Edits at the hemerythrin surface: a minibinder, one candidate at a time

A single arginine stands out on this target: two acidic residues of the starting binder reach for it at once. It belongs to hemerythrin from Streptomycetaceae, here possibly one domain of a longer protein. The binder is a minibinder of 93 residues.

Target sequence: MGHGGDVIDELTTDHREVADYFGQFHRAPPGSHDRKRLLDRLTVELVRHSVAEEQHLYPAVREHLPNGGKIADKELADHAQVEQMLKELEGMEPRDPAFDPTVRALQREVIAHIHDEESTLFVRMRRDCGEDTLWDLGEKVRTAKKTSPTRPHPGTPSTPPANRLVDPGIGMVDRARDLLTGRGR
Starting binder, the first parent: QRLLDSADAARILRELKRLFRRFFRRYFPDVDDAQLDDLLEQVDDLFEVAPDDLDRFESMVEILIDMYFAAYGNDELAARLKRELRRFFRRLR

Structure prediction before any mutation:
Amino acid sequence: MGHGGDVIDELTTDHREVADYFGQFHRAPPGSHDRKRLLDRLTVELVRHSVAEEQHLYPAVREHLPNGGKIADKELADHAQVEQMLKELEGMEPRDPAFDPTVRALQREVIAHIHDEESTLFVRMRRDCGEDTLWDLGEKVRTAKKTSPTRPHPGTPSTPPANRLVDPGIGMVDRARDLLTGRGR
Amino acid sequence: QRLLDSADAARILRELKRLFRRFFRRYFPDVDDAQLDDLLEQVDDLFEVAPDDLDRFESMVEILIDMYFAAYGNDELAARLKRELRRFFRRLR
Repeated sequence: MGHGGDVIDELTTDHREVADYFGQFHRAPPGSHDRKRLLDRLTVELVRHSVAEEQHLYPAVREHLPNGGKIADKELADHAQVEQMLKELEGMEPRDPAFDPTVRALQREVIAHIHDEESTLFVRMRRDCGEDTLWDLGEKVRTAKKTSPTRPHPGTPSTPPANRLVDPGIGMVDRARDLLTGRGR
Repeated sequence: QRLLDSADAARILRELKRLFRRFFRRYFPDVDDAQLDDLLEQVDDLFEVAPDDLDRFESMVEILIDMYFAAYGNDELAARLKRELRRFFRRLR
């Protein structure tokens, strides 16, 4: 399900959850199955978070913020880069010498994402969007996360309306695969 | 935001890493040297993302601290380290 509140509350809580998975990752021994398990859990949450932003947050950014189109395009490009790294990690064993360096690169991009959104984008949305709009987006983001993909799928649509049509089908397949393999537990 | 040359950047990173090492030796003496070295490499990585923007770099280091301390449940030590960081960065400005 989701966490609650308006869209900024919801997405900020996602950021804290992802940060917690990185913290747990650092405590797990290098090369361990625990690192792979934690990365898989982190991937599930980060993909759900990113898809909800693509389906609902960034379209609202385009609509409501001055220069919103350029802001949204930059965020989508950053998401594509993150998604490519997640895809590479999906195919790696934890003892692969590239595994930990790739997770470190992923973490770097996620930290930049959290900073850019929380220190700038979310501040501007509270200024430029009405409270009712932020609450409605919170509900839309929570709903999108229920059926979103849980695995990286580079090259699939990242903007509405196509992503809203395709993502629930991909999400159902991903969740079936996760159940059968135990991934993300 | 002031642009930094490579000599200034190297000095700032050395001083920042000394701050981290002093803090961890005082408050986390049991931390393995390899774990601390890994954290300090991540600080280097964050600098590479934001070499022109000291405010952005400081903010990202604070997020890294939160990530590192969140799983240990030690919000007070995270807050203390972040206060020392803010003092450090104020001196640079």

That arginine is the target's Arg104, and the binder's Asp38 and Glu41, both on helix 2, form salt bridges with it. Nearby, the target's Ile111 offers a greasy patch to binder helix 3, while its Asp116 offers a negative charge to the binder's Arg56. Each candidate below edits the current parent, and replaces it only if predicted to bind better. The structures and the changes in binding are a computational model's predictions, not observations, so whether any design really binds is unknown.

1. What happens when arginine 56 to valine, methionine 67 to lysine and alanine 70 to glycine are combined? In the parent, Arg56 pairs with the target's Asp116, Met67 lies against its Ala19, Phe22, Gln107 and Ile111, and Ala70, in the loop after helix 3, grazes its Asp20. The trio is predicted to impair binding strongly, and the parent stays. The model finds no trustworthy placement, so new contacts cannot be read. A likely reason is that one edit removes a useful charge while another puts a charge among greasy neighbors.

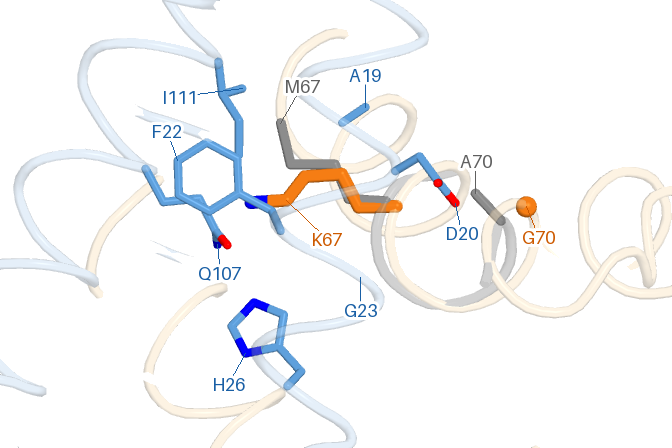
Methionine 67 to lysine and alanine 70 to glycine, laid onto the earlier pose, with old side chains gray, new ones orange and target residues such as Phe22 and Ile111 blue. In every panel, a dashed line is a polar contact in that particular model; the description keeps to bonds found in a majority of the models.

2. Can the binder do with less polarity, through serine 59 to glycine on helix 3 and tyrosine 72 to phenylalanine in the following loop? Ser59 hydrogen-bonds to the target's His115, and Tyr72 rests on its Arg27. Together the edits are predicted to improve binding, and this candidate becomes the parent. Gly59 now only grazes His115, Phe72 keeps its place on Arg27, and the unedited Tyr68 settles against the target's His26. The contacts do not fully explain the gain, since a hydrogen bond is lost.

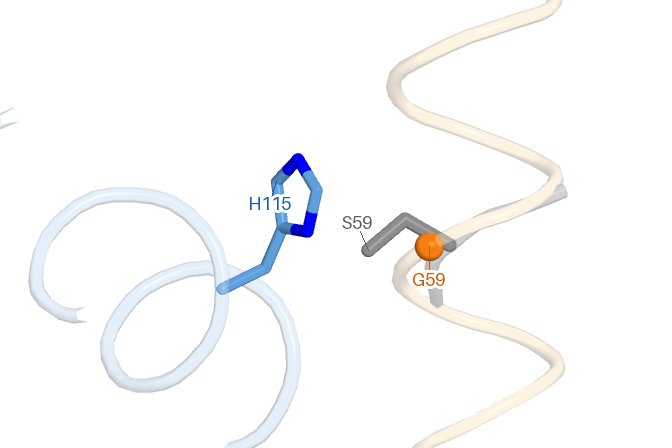
Serine 59 to glycine, beside the target's His115.

3. Would a greasier residue suit helix 2? This candidate joins glutamine 42 to isoleucine with phenylalanine 28 to alanine and alanine 71 to glycine, both in loops. Gln42 lies on the target's Arg104 and hydrogen-bonds to its Gln107; Phe28 has no steady contact; Ala71 touches the target's Gly23 and Arg27, with a backbone hydrogen bond to the latter. Predicted binding is essentially unchanged, so the parent stays. Ile42 keeps Arg104 but loses the hydrogen bond, and Gly71 merely brushes Asp20. Asp45 of the binder gains contact with the target's Arg108, which may offset those losses.

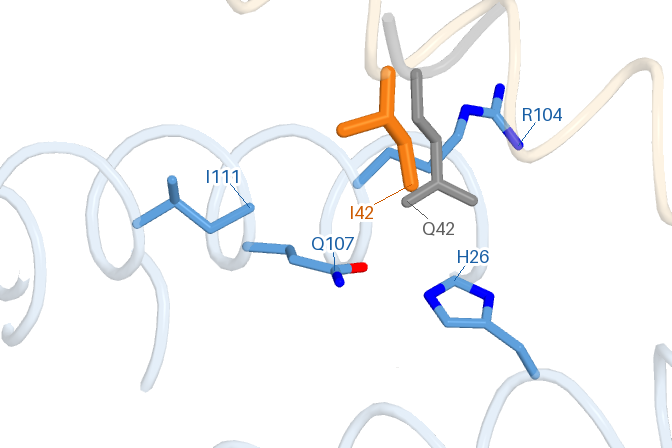
Glutamine 42 to isoleucine, near the target's His26, Arg104, Gln107 and Ile111.

4. Does the shape of a greasy side chain matter? Here methionine 60 to isoleucine, on helix 3, comes with phenylalanine 72 to alanine in the loop. Met60 covers the target's Ile111, Ala112 and His115, and Phe72 covers its Arg27. The pair is predicted to impair binding strongly; the parent is kept. No reliable pose remains to show new contacts. Alanine is much smaller than phenylalanine, so lost cover over Arg27 probably contributes, though the two edits cannot be separated.

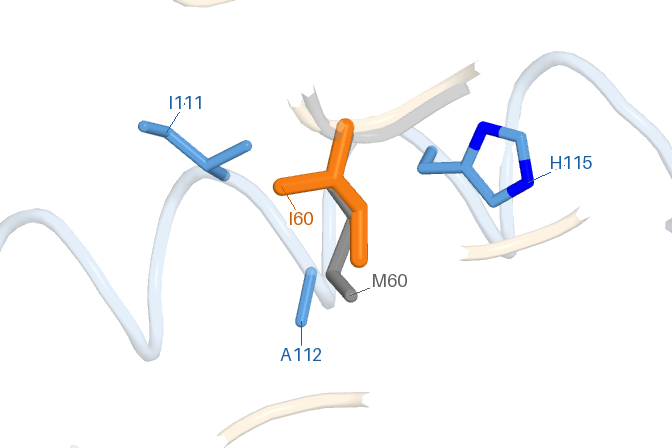
Methionine 60 to isoleucine, near the target's Ile111, Ala112 and His115.

5. How does the binder take glutamate 41 to proline, on helix 2, along with glycine 59 to glutamine, on helix 3? Glu41 forms a salt bridge with the target's Arg104, and Gly59 lies lightly by His115. Binding is predicted to be strongly impaired, and the parent does not change. The model cannot place this complex with confidence. Proline is a poor fit inside a helix, which may be the main trouble, but the bulkier residue at 59 could also share the blame.

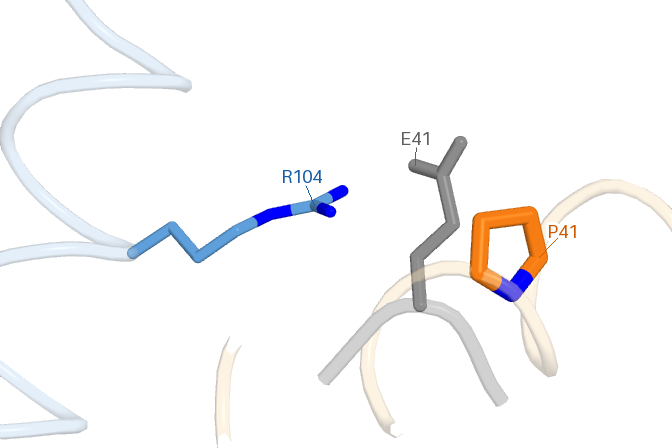
Glutamate 41 to proline, laid onto the earlier pose, with the target's Arg104.

6. What do a charge and a hydroxyl contribute on helix 3? The edits are arginine 56 to isoleucine and tyrosine 68 to phenylalanine. Arg56 pairs with the target's Asp116, despite sitting near the like-charged Lys74, and Tyr68 lies on its His26. This candidate is predicted to impair binding strongly, so the parent remains. Again there is no dependable pose. Isoleucine cannot answer the charge of Asp116, a plausible cause, while the share due to Phe68 stays unknown.

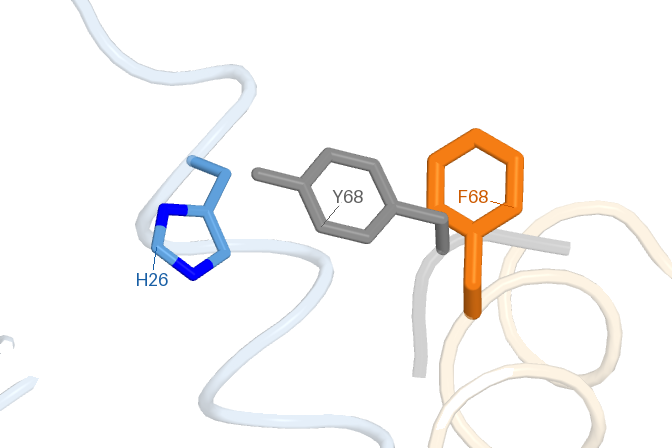
Tyrosine 68 to phenylalanine, laid onto the earlier pose, with the target's His26.

7. What if helix 2 receives one greasy residue and one acid? The edits are glutamine 42 to leucine, valine 49 to glutamate and, in the loop, alanine 71 to glycine. Gln42 touches the target's Arg104 and Gln107, Val49 its Arg108, and Ala71 its Gly23 and Arg27. Together they are predicted to improve binding, giving a new parent. Leu42 now covers Arg104, Gln107 and Arg108, and Glu49 adds a salt bridge to Arg108, though near the like-charged Glu109. Gly71 keeps only slight contact. The new pairing of opposite charges probably helps, but no edit is isolated.

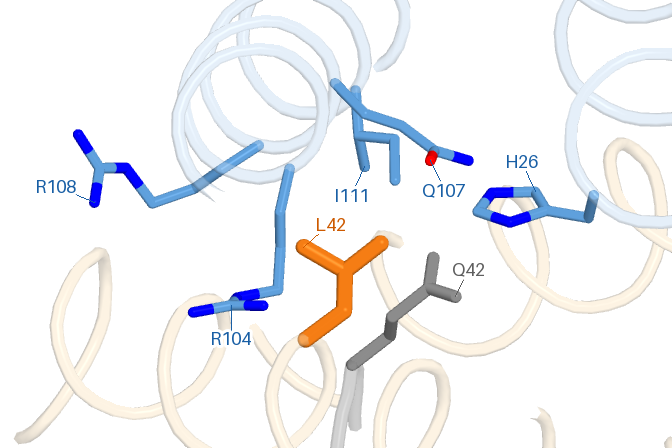
Glutamine 42 to leucine, near the target's Arg104, Gln107, Arg108 and others.

8. Can both helix 2 positions be valine? The edits are leucine 42 to valine and glutamate 49 to valine. Leu42 covers the target's Arg104, Gln107 and Arg108, while Glu49 pairs with Arg108. Binding is predicted to be strongly impaired, and the parent holds. Val42 loses touch with Arg108, and Val49 still rests on it but without a salt bridge. A new backbone hydrogen bond from Gly71 to the target's Asp20 does not make up for this. The smaller side chain and the missing charge are both likely factors.

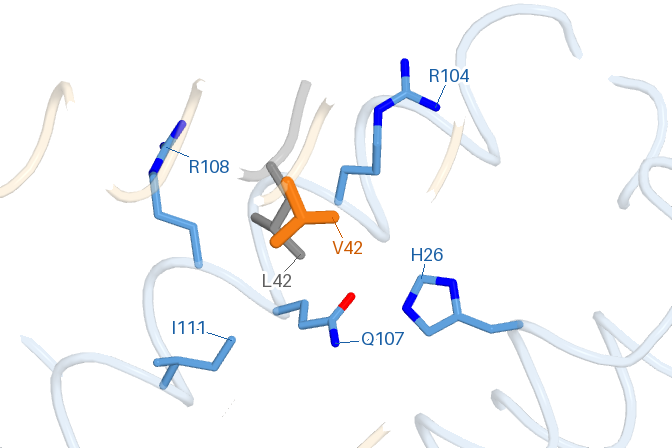
Leucine 42 to valine, near the target's Arg104, Gln107, Arg108 and others.

9. What follows from changing charge at three places: glutamate 49 to leucine, arginine 56 to glutamate and glycine 59 to lysine? Glu49 pairs with the target's Arg108, Arg56 with its Asp116, and Gly59 just grazes His115. The set is predicted to impair binding strongly, leaving the parent in place. No credible pose emerges. One likely reason is that Glu56 would set a negative charge facing the negative Asp116.

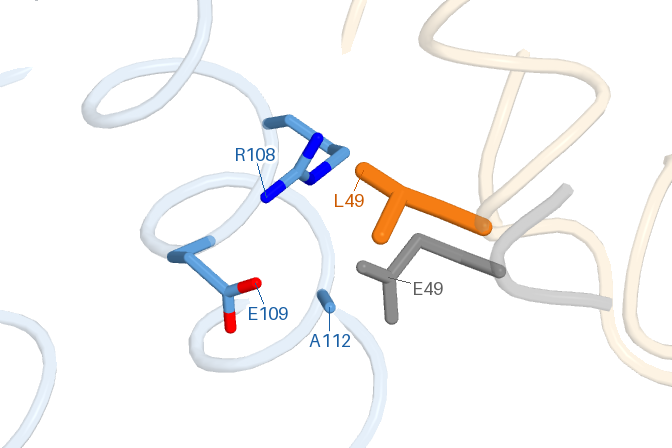
Glutamate 49 to leucine, laid onto the earlier pose, with the target's Arg108, Glu109 and Ala112.

10. Will milder polar swaps do? They are glutamine 35 to serine and glutamate 49 to glutamine on helix 2, and arginine 56 to histidine on helix 3. The Gln35 side chain hydrogen-bonds to the backbone of the target's His26; Glu49 and Arg56 pair with Arg108 and Asp116. Even so, binding is predicted to be strongly impaired, and the parent stays. Ser35 scarcely reaches His26. Gln49 still touches Arg108 and gains a hydrogen bond to Glu109, and His56 still touches His115, but both salt bridges are gone, which probably matters most.

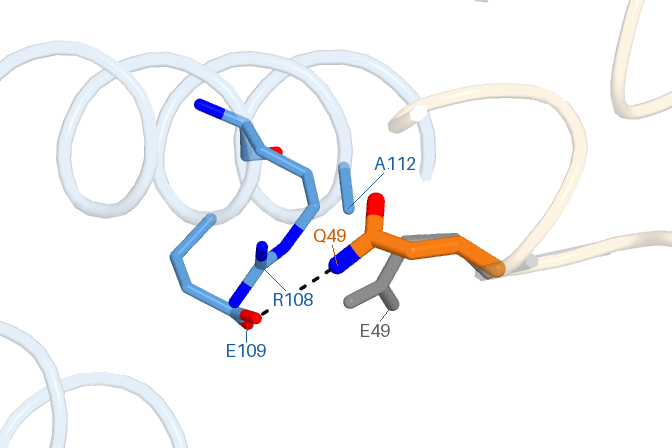
Glutamate 49 to glutamine, with the target's Arg108, Glu109 and Ala112.

11. Is an aromatic ring needed at position 68? The candidate pairs tyrosine 68 to leucine, on helix 3, with aspartate 8 to glutamate, on helix 1. Tyr68 lies on the target's His26 and makes a backbone hydrogen bond to Arg27; Asp8 has no steady contact. The pair is predicted to impair binding, so the parent is unchanged. Leu68 retains the backbone bond but leaves His26, and Glu8 still touches nothing. Loss of the aromatic side chain is the likelier cause.

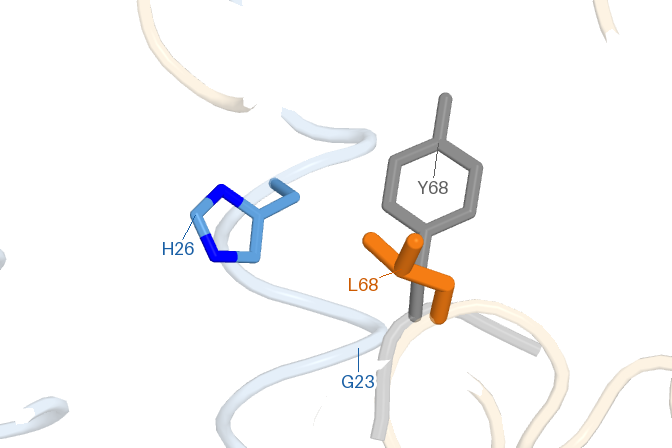
Tyrosine 68 to leucine, near the target's Gly23 and His26.

12. How much side chain does the center need? The edits are leucine 42 to glycine and aspartate 45 to alanine on helix 2, and leucine 64 to phenylalanine on helix 3. Leu42 covers the target's Arg104, Gln107 and Arg108, Asp45 pairs with Arg104 and touches Arg108, and Leu64 meets Ile111. Binding is predicted to be strongly impaired; the parent stands. Gly42 hardly meets Arg104, and Ala45 has no charge for it. Phe64 adds contact with Gln107, and the binder's Asp38 gains a salt bridge to the target's Arg35, yet these do not compensate. Lost size and charge are probable reasons.

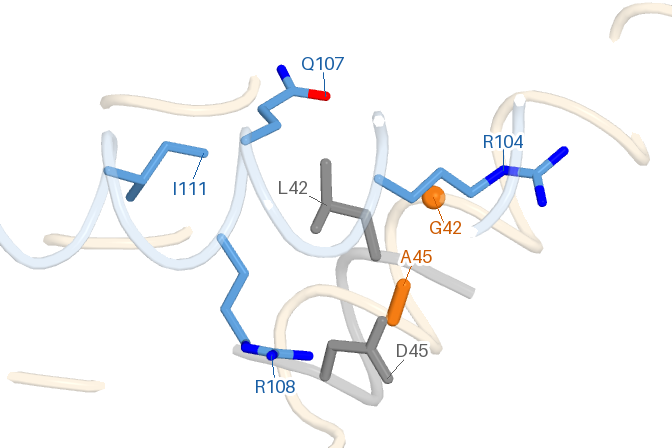
Leucine 42 to glycine and aspartate 45 to alanine, near the target's Arg104, Gln107, Arg108 and Ile111.

13. What if charge and greasiness both change, with glutamate 49 to arginine, arginine 56 to valine and isoleucine 63 to serine? Glu49 pairs with the target's Arg108, Arg56 with Asp116, and Ile63 packs among Ile111, Ile114 and His115. This is predicted to impair binding strongly, and the parent is retained. No pose can be trusted. Arg49 would bring like charge toward Arg108, a probable part of the problem.

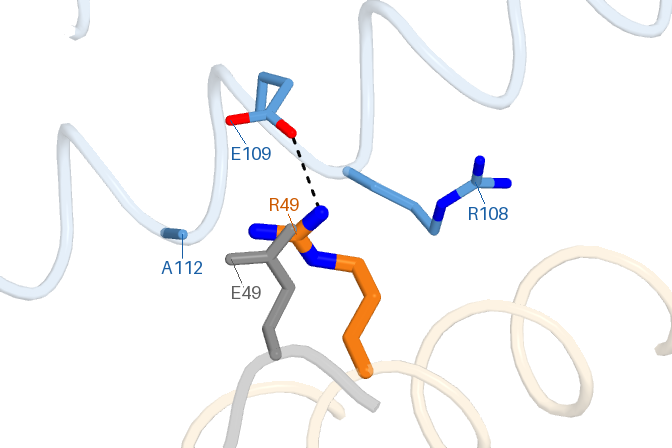
Glutamate 49 to arginine, near the target's Arg108, Glu109 and Ala112.

14. Could an acid replace the base on helix 3, and a larger ring fill the loop? The edits are arginine 56 to aspartate and phenylalanine 72 to tryptophan. Arg56 pairs with the target's Asp116 and touches His115; Phe72 covers Arg27. The result is predicted to impair binding strongly, and the parent persists. Asp56 hydrogen-bonds to His115 but loses its salt bridge, and Trp72 still covers Arg27. Like charge near Asp116 is the likelier culprit.

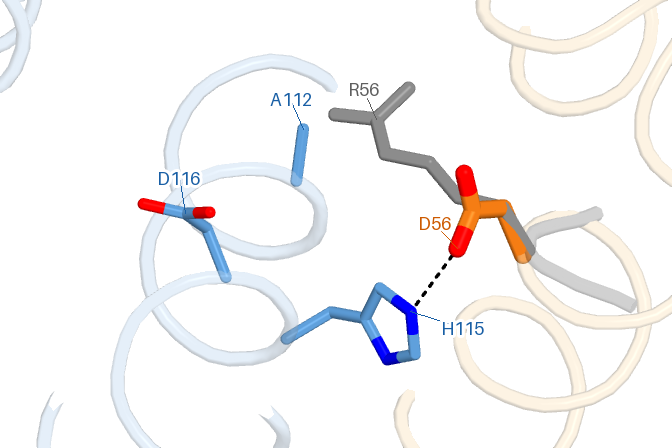
Arginine 56 to aspartate, near the target's Ala112, His115 and Asp116.

15. Can polar groups work along this face? The edits are glutamate 41 to tyrosine on helix 2, and methionine 67 to glutamine and tyrosine 68 to glutamate on helix 3. Glu41 touches the target's Arg104, Met67 its Ala19, Phe22, Gln107 and Ile111, and Tyr68 its His26. They are predicted to impair binding, and the parent stays. Tyr41 loses steady contact and Glu68 only skims His26 and Arg27. Gln67 keeps much of its cover and gains a hydrogen bond to Gln107. The weaker contacts at 41 and 68 probably outweigh that.

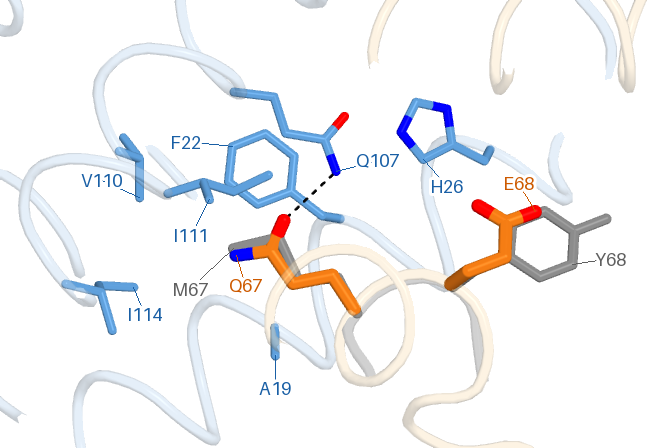
Methionine 67 to glutamine and tyrosine 68 to glutamate, near the target's Phe22, His26, Gln107, Ile111 and others.

16. Does a longer acid help at the edge of helix 2? Aspartate 38 to glutamate is joined by alanine 70 to valine in the loop and phenylalanine 89 to leucine on helix 4. Asp38 sits near the like-charged Asp100 of the target, Ala70 grazes Ala19, Asp20 and Arg27, and Phe89 touches nothing. The trio is predicted to improve binding and becomes the parent. Glu38 hydrogen-bonds to the target's His26 and pairs with Arg35, though still near Asp100. Val70 only brushes Asp20, and Leu89 has no contact. The new salt bridge is a reasonable explanation, not a proven one.

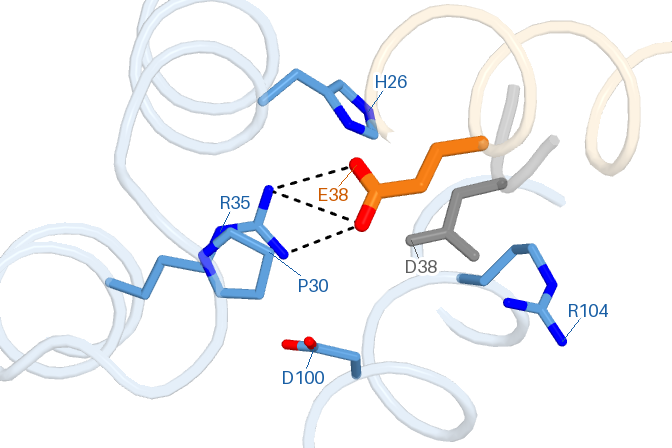
Aspartate 38 to glutamate, near the target's His26, Arg35, Asp100 and others.

17. Are two polar contacts on helix 2 essential? The edits are glutamine 35 to alanine and glutamate 41 to alanine. Gln35 hydrogen-bonds to the backbone of the target's His26, and Glu41 pairs with Arg104. Predicted binding stays about the same, so the parent is not replaced. Ala35 has no steady contact, while Ala41 still touches Arg104 without the salt bridge. Perhaps neighboring contacts, such as Asp45 with Arg104, carry enough of the load.

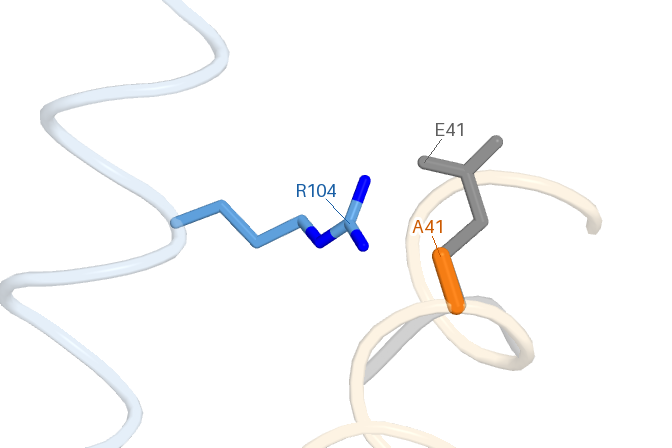
Glutamate 41 to alanine, beside the target's Arg104.

The best design overall is candidate 16, predicted to bind far better than the starting binder.

Final binder: QRLLDSADAARILRELKRLFRRFFRRYFPDVDDAQLDELLELVDDLFEEAPDDLDRFEGMVEILIDMYFVGFGNDELAARLKRELRRFLRRLR

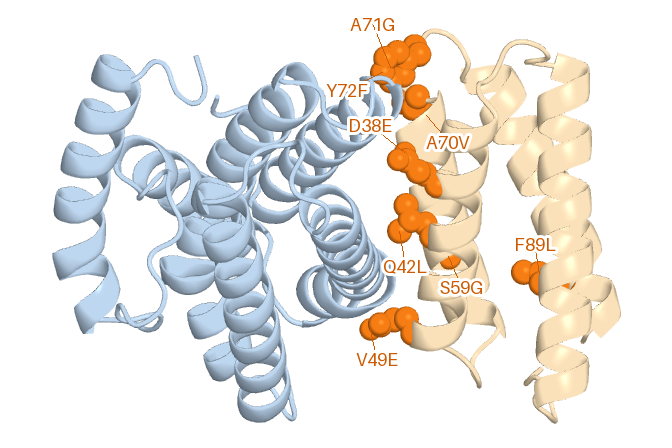
The whole final complex, with the target pale blue, the binder pale orange and the side chains that differ from the start as orange spheres.

What does this target want from a binder? The predictions favor opposite charges at its charged spots: glutamate at 49 for Arg108, arginine at 56 for Asp116 and, with less certainty, glutamate at 38 for Arg35. Every replacement tried for Glu49 or Arg56 falls in a strongly impaired candidate, though always beside other edits. Between the charges, the predictions favor greasy cover: leucine at 42, and methionine, isoleucine, leucine and methionine at 60, 63, 64 and 67 around Ile111. Tyrosine suits 68, by His26, and phenylalanine suits 72, over Arg27. Glycine at 59 appears in improved designs, while larger glutamine and lysine appear only in impaired ones. Positions 35 and 41 look more forgiving, since alanine at both changes little. The things to avoid are lost or reversed charge at 49 and 56, shrinking 42, and proline within helix 2. Because edits came in groups, these are leanings to test singly, not rules.